# Designing an antibody Fv against Cas2

The target is the CRISPR-associated endoribonuclease Cas2 from *Chlorobaculum tepidum*.

Target sequence (its residues carry no prefix): MLVLVTYDVNTETPAGRRRLRRIAKTCQNYGQRVQFSVFECNVDPAQWVKLRSKLLNEMDPKLDSLRFYFLGSNWQGRVEHEGAKEPRDLEGTLIL

Starting Fv (heavy chain H:, light chain L:, each numbered sequentially): VH: QVQLQQSGPRLVRPSQTLSLTCAISGDSVNSNLISWSWIRQSPSRGLEWLGRTIYFDKWSNDYAVSVKSRITVNPDTSRNQFTLQLNSVTPEDTALYYCARSNEGWRGPEFGYWGQGTLVTVSS VL: QSALTQPASVSGSPGQSITISCTGTSSDIGNNFLLTWYQQHPDKAPKVLLYYVSKRASGVSSRFSGSKSGNTASLTISGLQAEDQADYHCSSQDSSGKPVFGGGTKLTVL

Co-folded model of the target and the binder:
């Protein structure tokens, strides 16, 4: 399934900037960056539970926000890109 | 009001397979991002999570390392239930077994609903 | 062995406040907000009291409160009542998203 992970991390402190790097690295292990704070993660449901647990462990809920959008298995017809920095197709790019 | 009703044998001989069933009412076993788990409880080890099955457009399973080689958790959409199979049991598998439900999509409580429990004894 | 450490027993008198601790690592407790407390009466399944450290489950009395400091989470029961006599369990998730439980605490109301 495709899960769109978006985040807004408070980076006013060095600790906040470290959380941002850790969140981004965690998302990179499961998917592809498509915008500055947006990843498309192609995971099965068990991998999703692992990803969620790691992200919730890395965020500060007083300062940061995470949003998760569950696009399912038939997602390709529901995602379009226009303009520069075209993201790679996760299904075609990473594992095929 | 989700309810979980357990069934299965209470006595299993060593080396055999322990099989338990958890019937679901008030929800569907294939509800998206709902996980269905087996948890056991013994005086020496307390509560121990064994494994889960999860559905979102397809099924996936996740198992505790300690039992991964012996466990299978199977959903059954036609009967709206899920089962535990634990192979090659020993007396150390004697425990009170629970089924439980978690919502993995929305931020709700882990194991918000539990079955009534089934005490399984493994002995000759 | 339990991944999270709880005292084996705690006791208190009616009307008092008591606290049950749950200690783990920074990944299990300190930085983890997926912390849940369960109450278990004899011969009953566990029931959720608190989740996300301090959020009360539906129908749970405000006498139950939760907090954490460092790698230790705490369940506090104020105005202790006879029906609070039960086993109490904490749980979290490890770094791979697998549930882990404390060893449990037996609360005796004197």

All structures and effects on binding here are computed predictions, not measurements.

## Mutant 1

Is L:N32→Q worth keeping?

Result: Yes, predicted binding improves, and this mutant becomes the incumbent. The starting Fv cannot be placed reliably on Cas2. The longer CDR-L1 amide makes no consistent target contact, so contacts leave the gain unexplained.

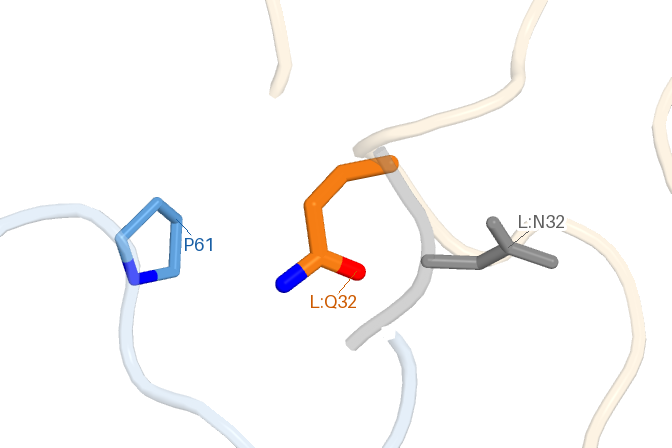
L:N32→Q near target P61, with the old binder overlaid on the new pose (old side chain gray, new orange, target blue). The close-ups each come from a single predicted structure, whose polar contacts are dashed; the discussion ignores those that don't recur across predictions.

## Mutant 2

Which binds more strongly in the model, the incumbent or a mutant with H:D57→T, H:G105→Q and L:S96→D?

Result: Neither, so the incumbent stays. H:T57 loses the aspartate's hydrogen bonds to S73, while H:Q105 gains a backbone hydrogen bond with R52 and L:D96 a salt bridge to K50. These changes may cancel.

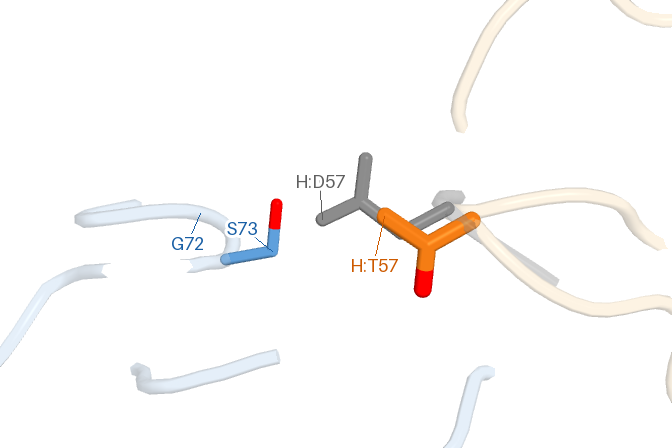
H:D57→T beside target G72 and S73.

## Mutant 3

Is there any binding benefit from L:F33→W?

Result: No benefit or harm is predicted, and phenylalanine stays. The larger ring keeps P61 and trades L56 for N57, suggesting that either aromatic fits where this target helix ends.

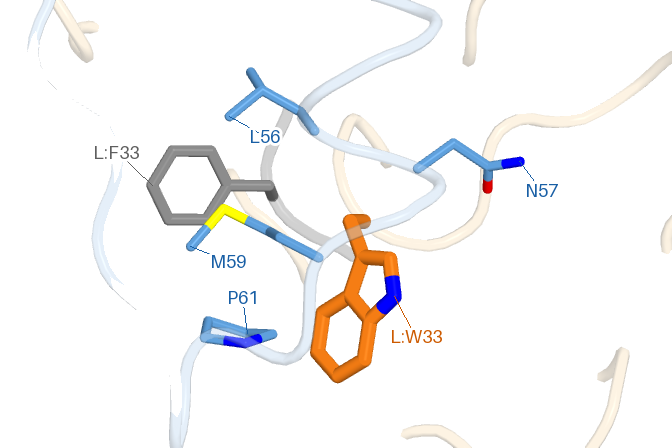
L:F33→W with target L56, N57, M59 and P61.

## Mutant 4

Does combining H:S60→A, L:F33→K and L:S96→N raise binding?

Result: It doesn't; predicted binding is flat, and nothing is kept. Lysine exchanges the ring's contacts with L56 and P61 for hydrogen bonds to the N57 and M59 backbone. L:N96 bonds to K50, but H:A60 loses A46. New polar contacts may merely offset lost packing.

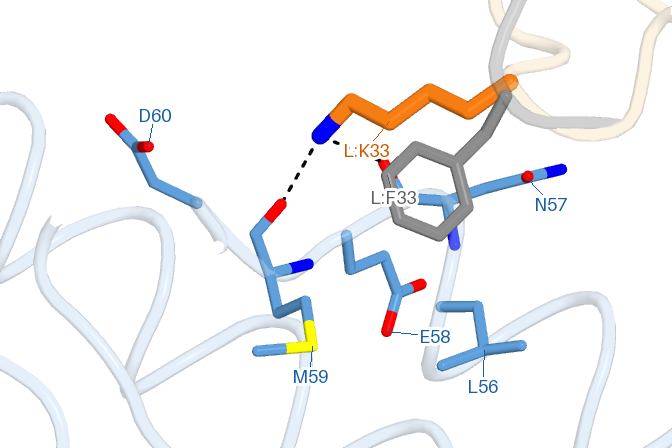
L:F33→K near target L56 through D60, with the old binder overlaid on the new pose.

## Mutant 5

Are H:F56→L, H:E104→Q and L:F33→W worth adopting together?

Result: No, predicted binding declines sharply, and no reliable pose emerges. In the incumbent, H:F56 lies against M1 and G72, and H:E104 forms a salt bridge with R52. Since L:F33→W is harmless alone, suspicion falls on the heavy-chain pair.

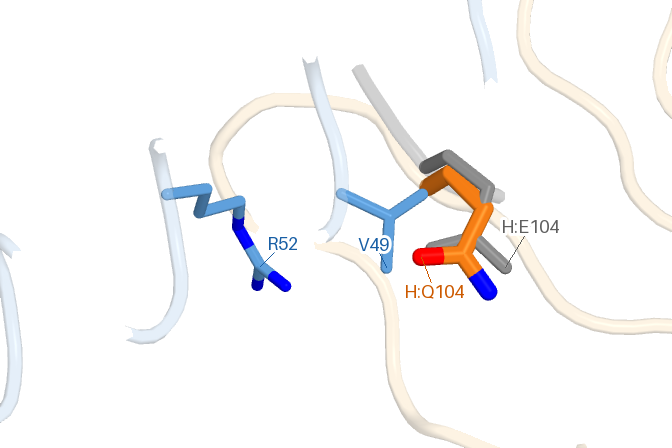
H:E104→Q with target V49 and R52.

## Mutant 6

How does a mutant with H:L33→F, L:F33→I and L:S96→Q rank against the incumbent?

Result: The incumbent is predicted to bind far more strongly, and the mutant's placement is uncertain. H:L33 in CDR-H1 normally nestles against M1 and F70, where a ring might be too bulky, though neither light-chain mutation can be excluded.

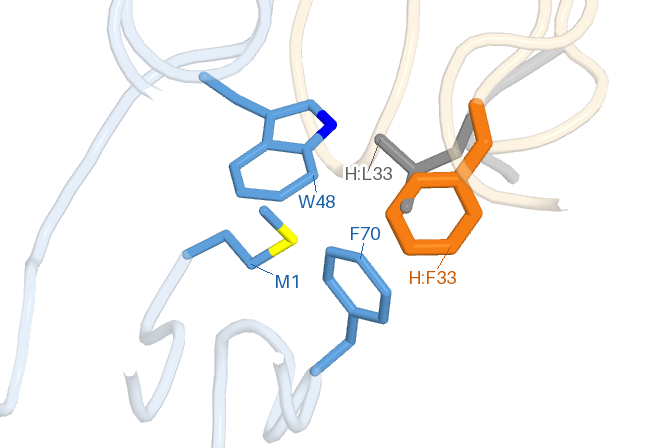
H:L33→F with target M1, W48 and F70.

## Mutant 7

Is there any benefit from H:L33→I, H:I54→F and H:K58→Y?

Result: None is predicted; the set is probably a liability and is dropped. In CDR-H2, H:F54 reaches beyond P45 to W48 and V49, and H:Y58 adds P45 to its D44 contact. However, H:I33 loses M1 and H:D57 loses a hydrogen bond to S73. Extra aromatic surface apparently fails to compensate.

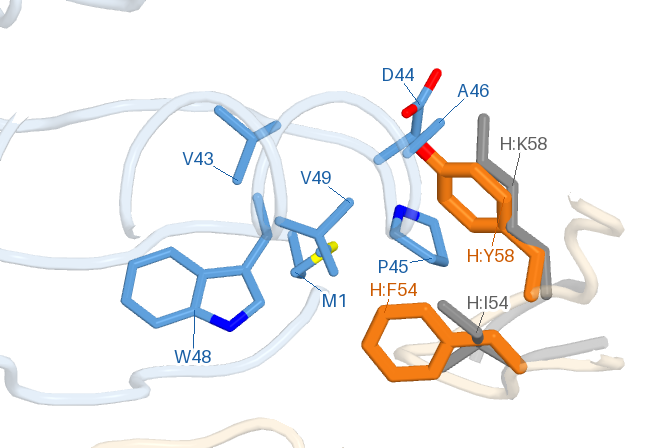
H:I54→F and H:K58→Y around target D44, P45, W48 and V49.

## Mutant 8

Does combining H:L33→I, H:N103→Y and H:E104→D raise binding?

Result: It doesn't; predicted binding falls steeply, without a dependable pose. Aspartate keeps the charge of H:E104 but may be too short to reach R52 and V49. The other mutations could equally be responsible.

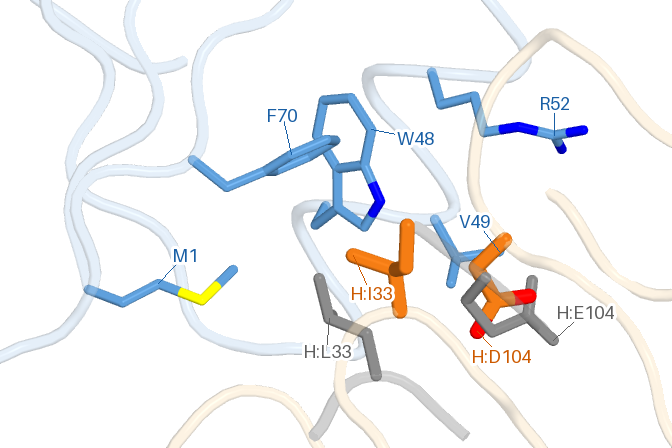
H:E104→D and H:L33→I with target M1, W48, V49, R52 and F70.

## Mutant 9

Would L:F33→N, L:Q93→L and L:S95→N be worth keeping?

Result: No, modelled binding declines. L:N33 makes a backbone hydrogen bond with N57 but gives up L56 and P61, and neighbouring L:L34 also loses L56. Both CDR-L3 positions only graze the target before and after, making lost nonpolar contact a plausible cause.

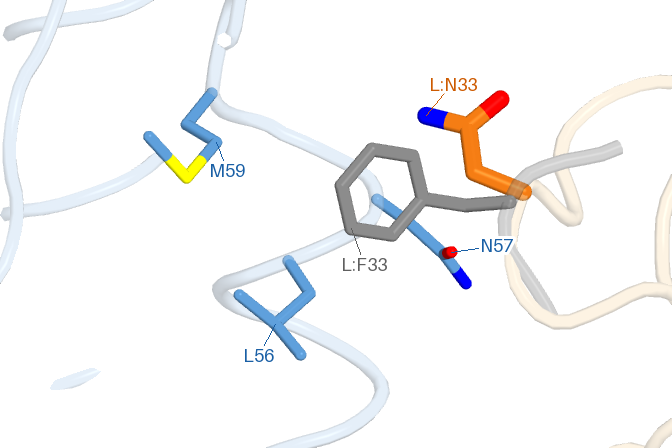
L:F33→N near target L56, N57 and M59, with the old binder overlaid on the new pose.

## Mutant 10

Which binds more strongly, the incumbent or a mutant with H:S60→A, H:E104→Y and L:P99→T?

Result: The mutant is predicted to be stronger and becomes the incumbent. In CDR-H3, H:Y104 rests against R52 in place of the salt bridge, keeping V49 and the backbone bond with W48. Aromatic rings generally pair well with arginine. H:A60 still meets P45 and A46, and L:T99 has no stable target contact. No mutation can be credited individually.

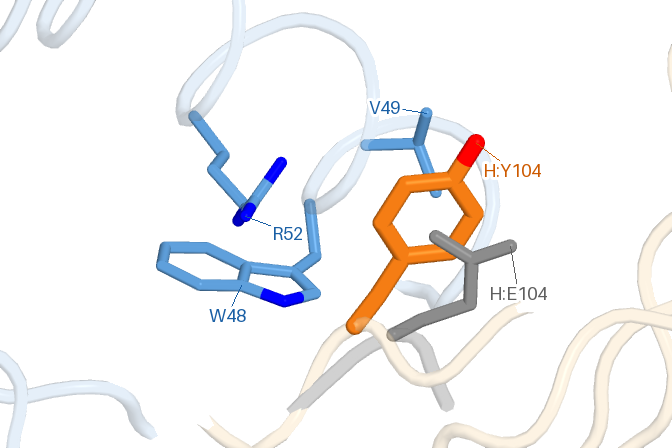
H:E104→Y with target W48, V49 and R52.

## Mutant 11

Does any benefit come from H:L33→F, H:D57→Y and L:L34→Y?

Result: None; they are a severe predicted liability and leave the pose unresolved. The incumbent's H:L33 fits against M1, W48 and F70, and L:L34 against S53, L56 and N57, while H:D57 only brushes S73. Rings may overcrowd the leucine sites.

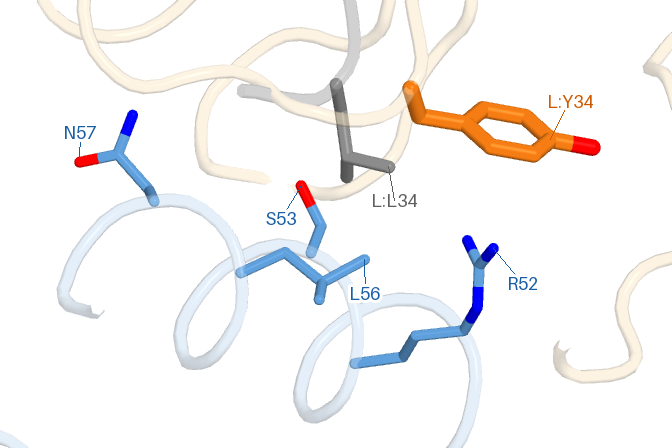
L:L34→Y with target R52, S53, L56 and N57.

## Mutant 12

Does combining H:I54→L, H:G105→W and L:F33→I raise binding?

Result: It doesn't; it greatly lowers predicted binding. H:L54 and L:I33 retain their predecessors' contacts, and H:W105 leans on F70, although L:N31 loses its bonds to N57 and M59. These changes do not clearly explain so large a drop.

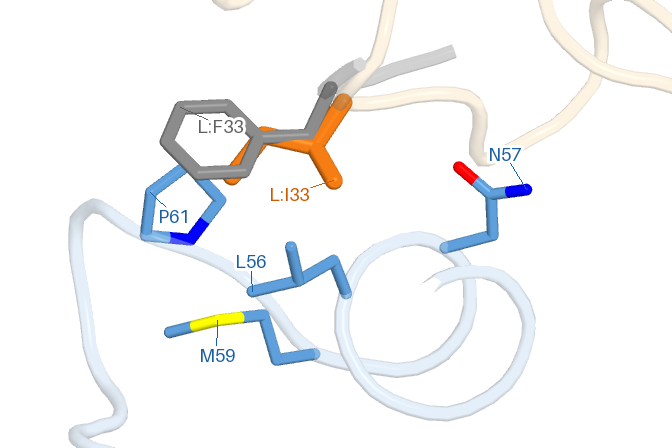
L:F33→I with target L56, N57, M59 and P61.

## Mutant 13

Is L:F33→K worth keeping alone?

Result: Not especially; predicted binding barely changes, and the incumbent stays. Lysine loses L56 but keeps P61 and hydrogen-bonds to the backbone of N57 and M59. Its amine suits the exposed carbonyls at a helix end, but L:N31 loses its own bonds there, perhaps evening the trade.

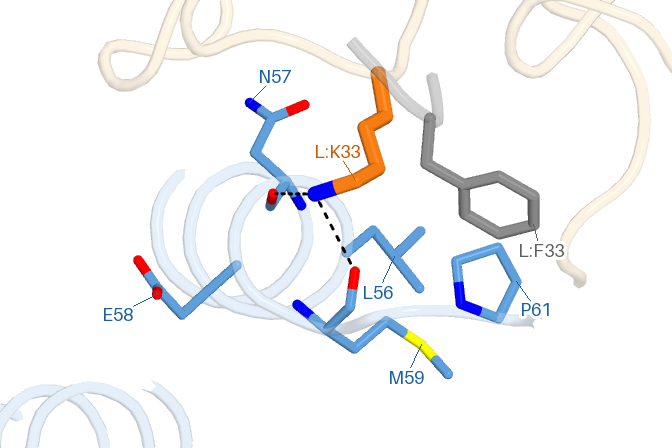
L:F33→K with target L56, N57, E58, M59 and P61.

## Mutant 14

How does a mutant with H:K58→E, L:F33→K and L:K55→R rank against the incumbent?

Result: It appears stronger in the model and takes over. L:K33 again bonds to N57 and M59, H:E58 firms up a faint contact with P45, and L:R55 in CDR-L2 now skims P61. L:Q32 also gains a hydrogen bond to N57. Because L:F33→K alone is neutral, the gain seems to need at least one companion mutation.

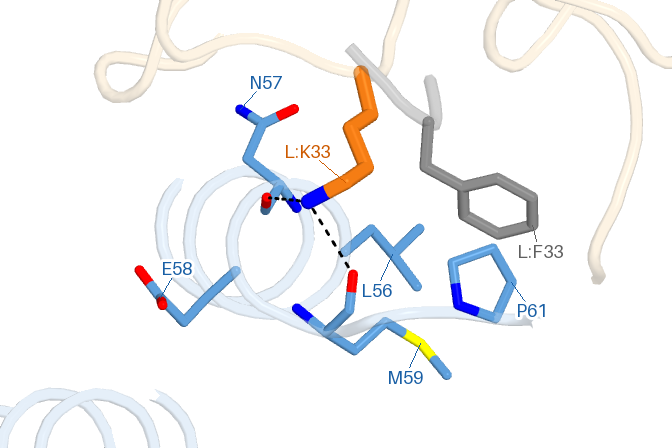
L:F33→K beside target L56 through M59 and P61.

## Mutant 15

Is there any binding benefit from H:A60→D, L:Q32→S and L:K33→F?

Result: None; this is a large predicted liability. The short serine loses its hydrogen bond to N57, and phenylalanine regains L56 at the cost of lysine's bonds. H:D60 retains P45 and A46 but may bring unwelcome charge near D44, which H:E58 now also approaches.

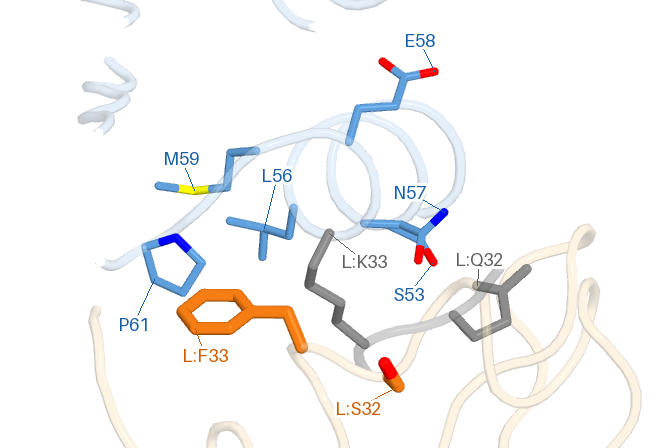
L:K33→F and L:Q32→S around target S53, L56, N57, M59 and P61.

## Mutant 16

Does H:W106→S raise binding?

Result: It does, slightly, in the prediction, and serine is carried forward. This CDR-H3 position goes from a backbone hydrogen bond with R52 to a glancing contact. The indole appears dispensable, but the contacts do not explain the improvement.

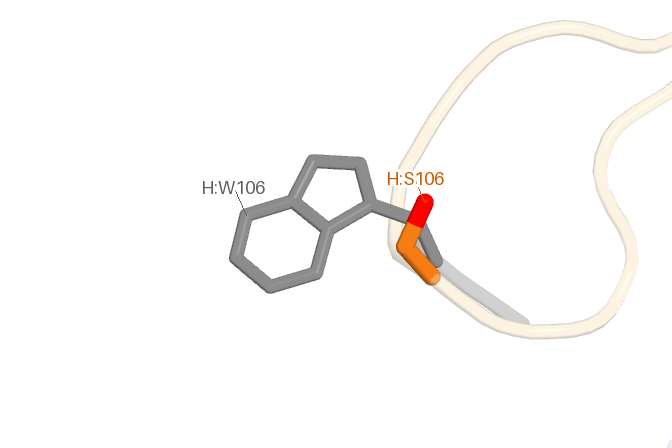
H:W106→S, with no target residue near enough to draw.

## Mutant 17

Would L:L34→E be worth adopting?

Result: No, predicted binding declines sharply. Glutamate gains a salt bridge with R52 but gives up leucine's fit against S53, L56 and N57 and its backbone bond with N57. The charge pair is apparently a poor substitute for covering this helix face.

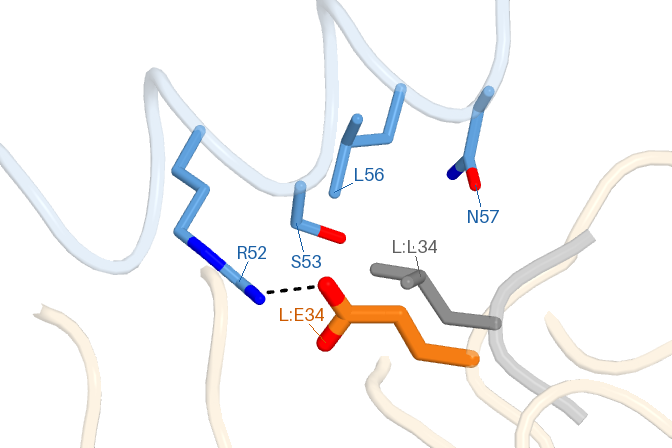
L:L34→E with target R52, S53, L56 and N57.

## Mutant 18

Which binds more strongly, H:A60→W or the incumbent?

Result: The incumbent, by a wide predicted margin. Alanine sits against P45 and A46, whereas tryptophan meets D44 and P45. The pose shifts, H:L33 loses W48, and H:D57 loses contacts with S73. The indole is probably too large for this spot.

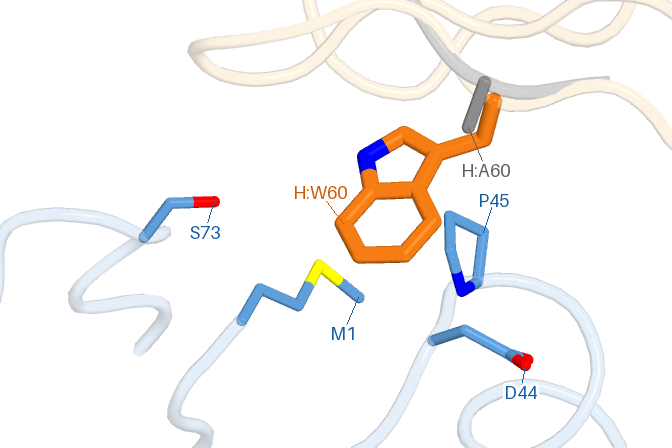
H:A60→W near target M1, D44, P45 and S73, with the old binder overlaid on the new pose.

## What Cas2 wants from a binder

Mutant 16 is the best design, with a confidently modelled interface and far better predicted binding than the start. It carries H:K58→E, H:S60→A, H:E104→Y, H:W106→S, L:N32→Q, L:F33→K, L:K55→R and L:P99→T.

Final sequence: VH: QVQLQQSGPRLVRPSQTLSLTCAISGDSVNSNLISWSWIRQSPSRGLEWLGRTIYFDEWANDYAVSVKSRITVNPDTSRNQFTLQLNSVTPEDTALYYCARSNYGSRGPEFGYWGQGTLVTVSS VL: QSALTQPASVSGSPGQSITISCTGTSSDIGNQKLLTWYQQHPDKAPKVLLYYVSRRASGVSSRFSGSKSGNTASLTISGLQAEDQADYHCSSQDSSGKTVFGGGTKLTVL

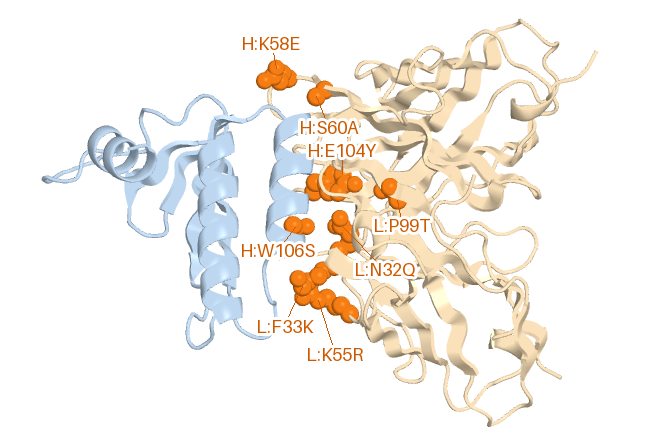
The final complex, with Cas2 pale blue, the Fv pale orange and side chains that differ from the start as orange spheres.

On the heavy chain, the predictions favor nonpolar cover of the patch around M1 and F70 by H:L33 and H:F56, with H:D57 hydrogen-bonding to S73. H:I54, H:E58 and a small residue at H:60 surround P45, while aromatic H:Y104 lies against V49 and R52. Most of these preferences rest on combined mutations.

On the light chain, they favor leucine at L:34 against S53, L56 and N57, with hydrogen-bond donors L:Q32, L:K33 and L:Y52 around the helix end. L:33 also tolerates aromatics, and L:D94 and L:S95 extend the interface along S53 and K54.

The predictions argue most directly against bulk at H:60 and an acid at L:34, and more tentatively against replacing H:L33. They favor preserving established packing over exchanging it for a new salt bridge or a larger ring.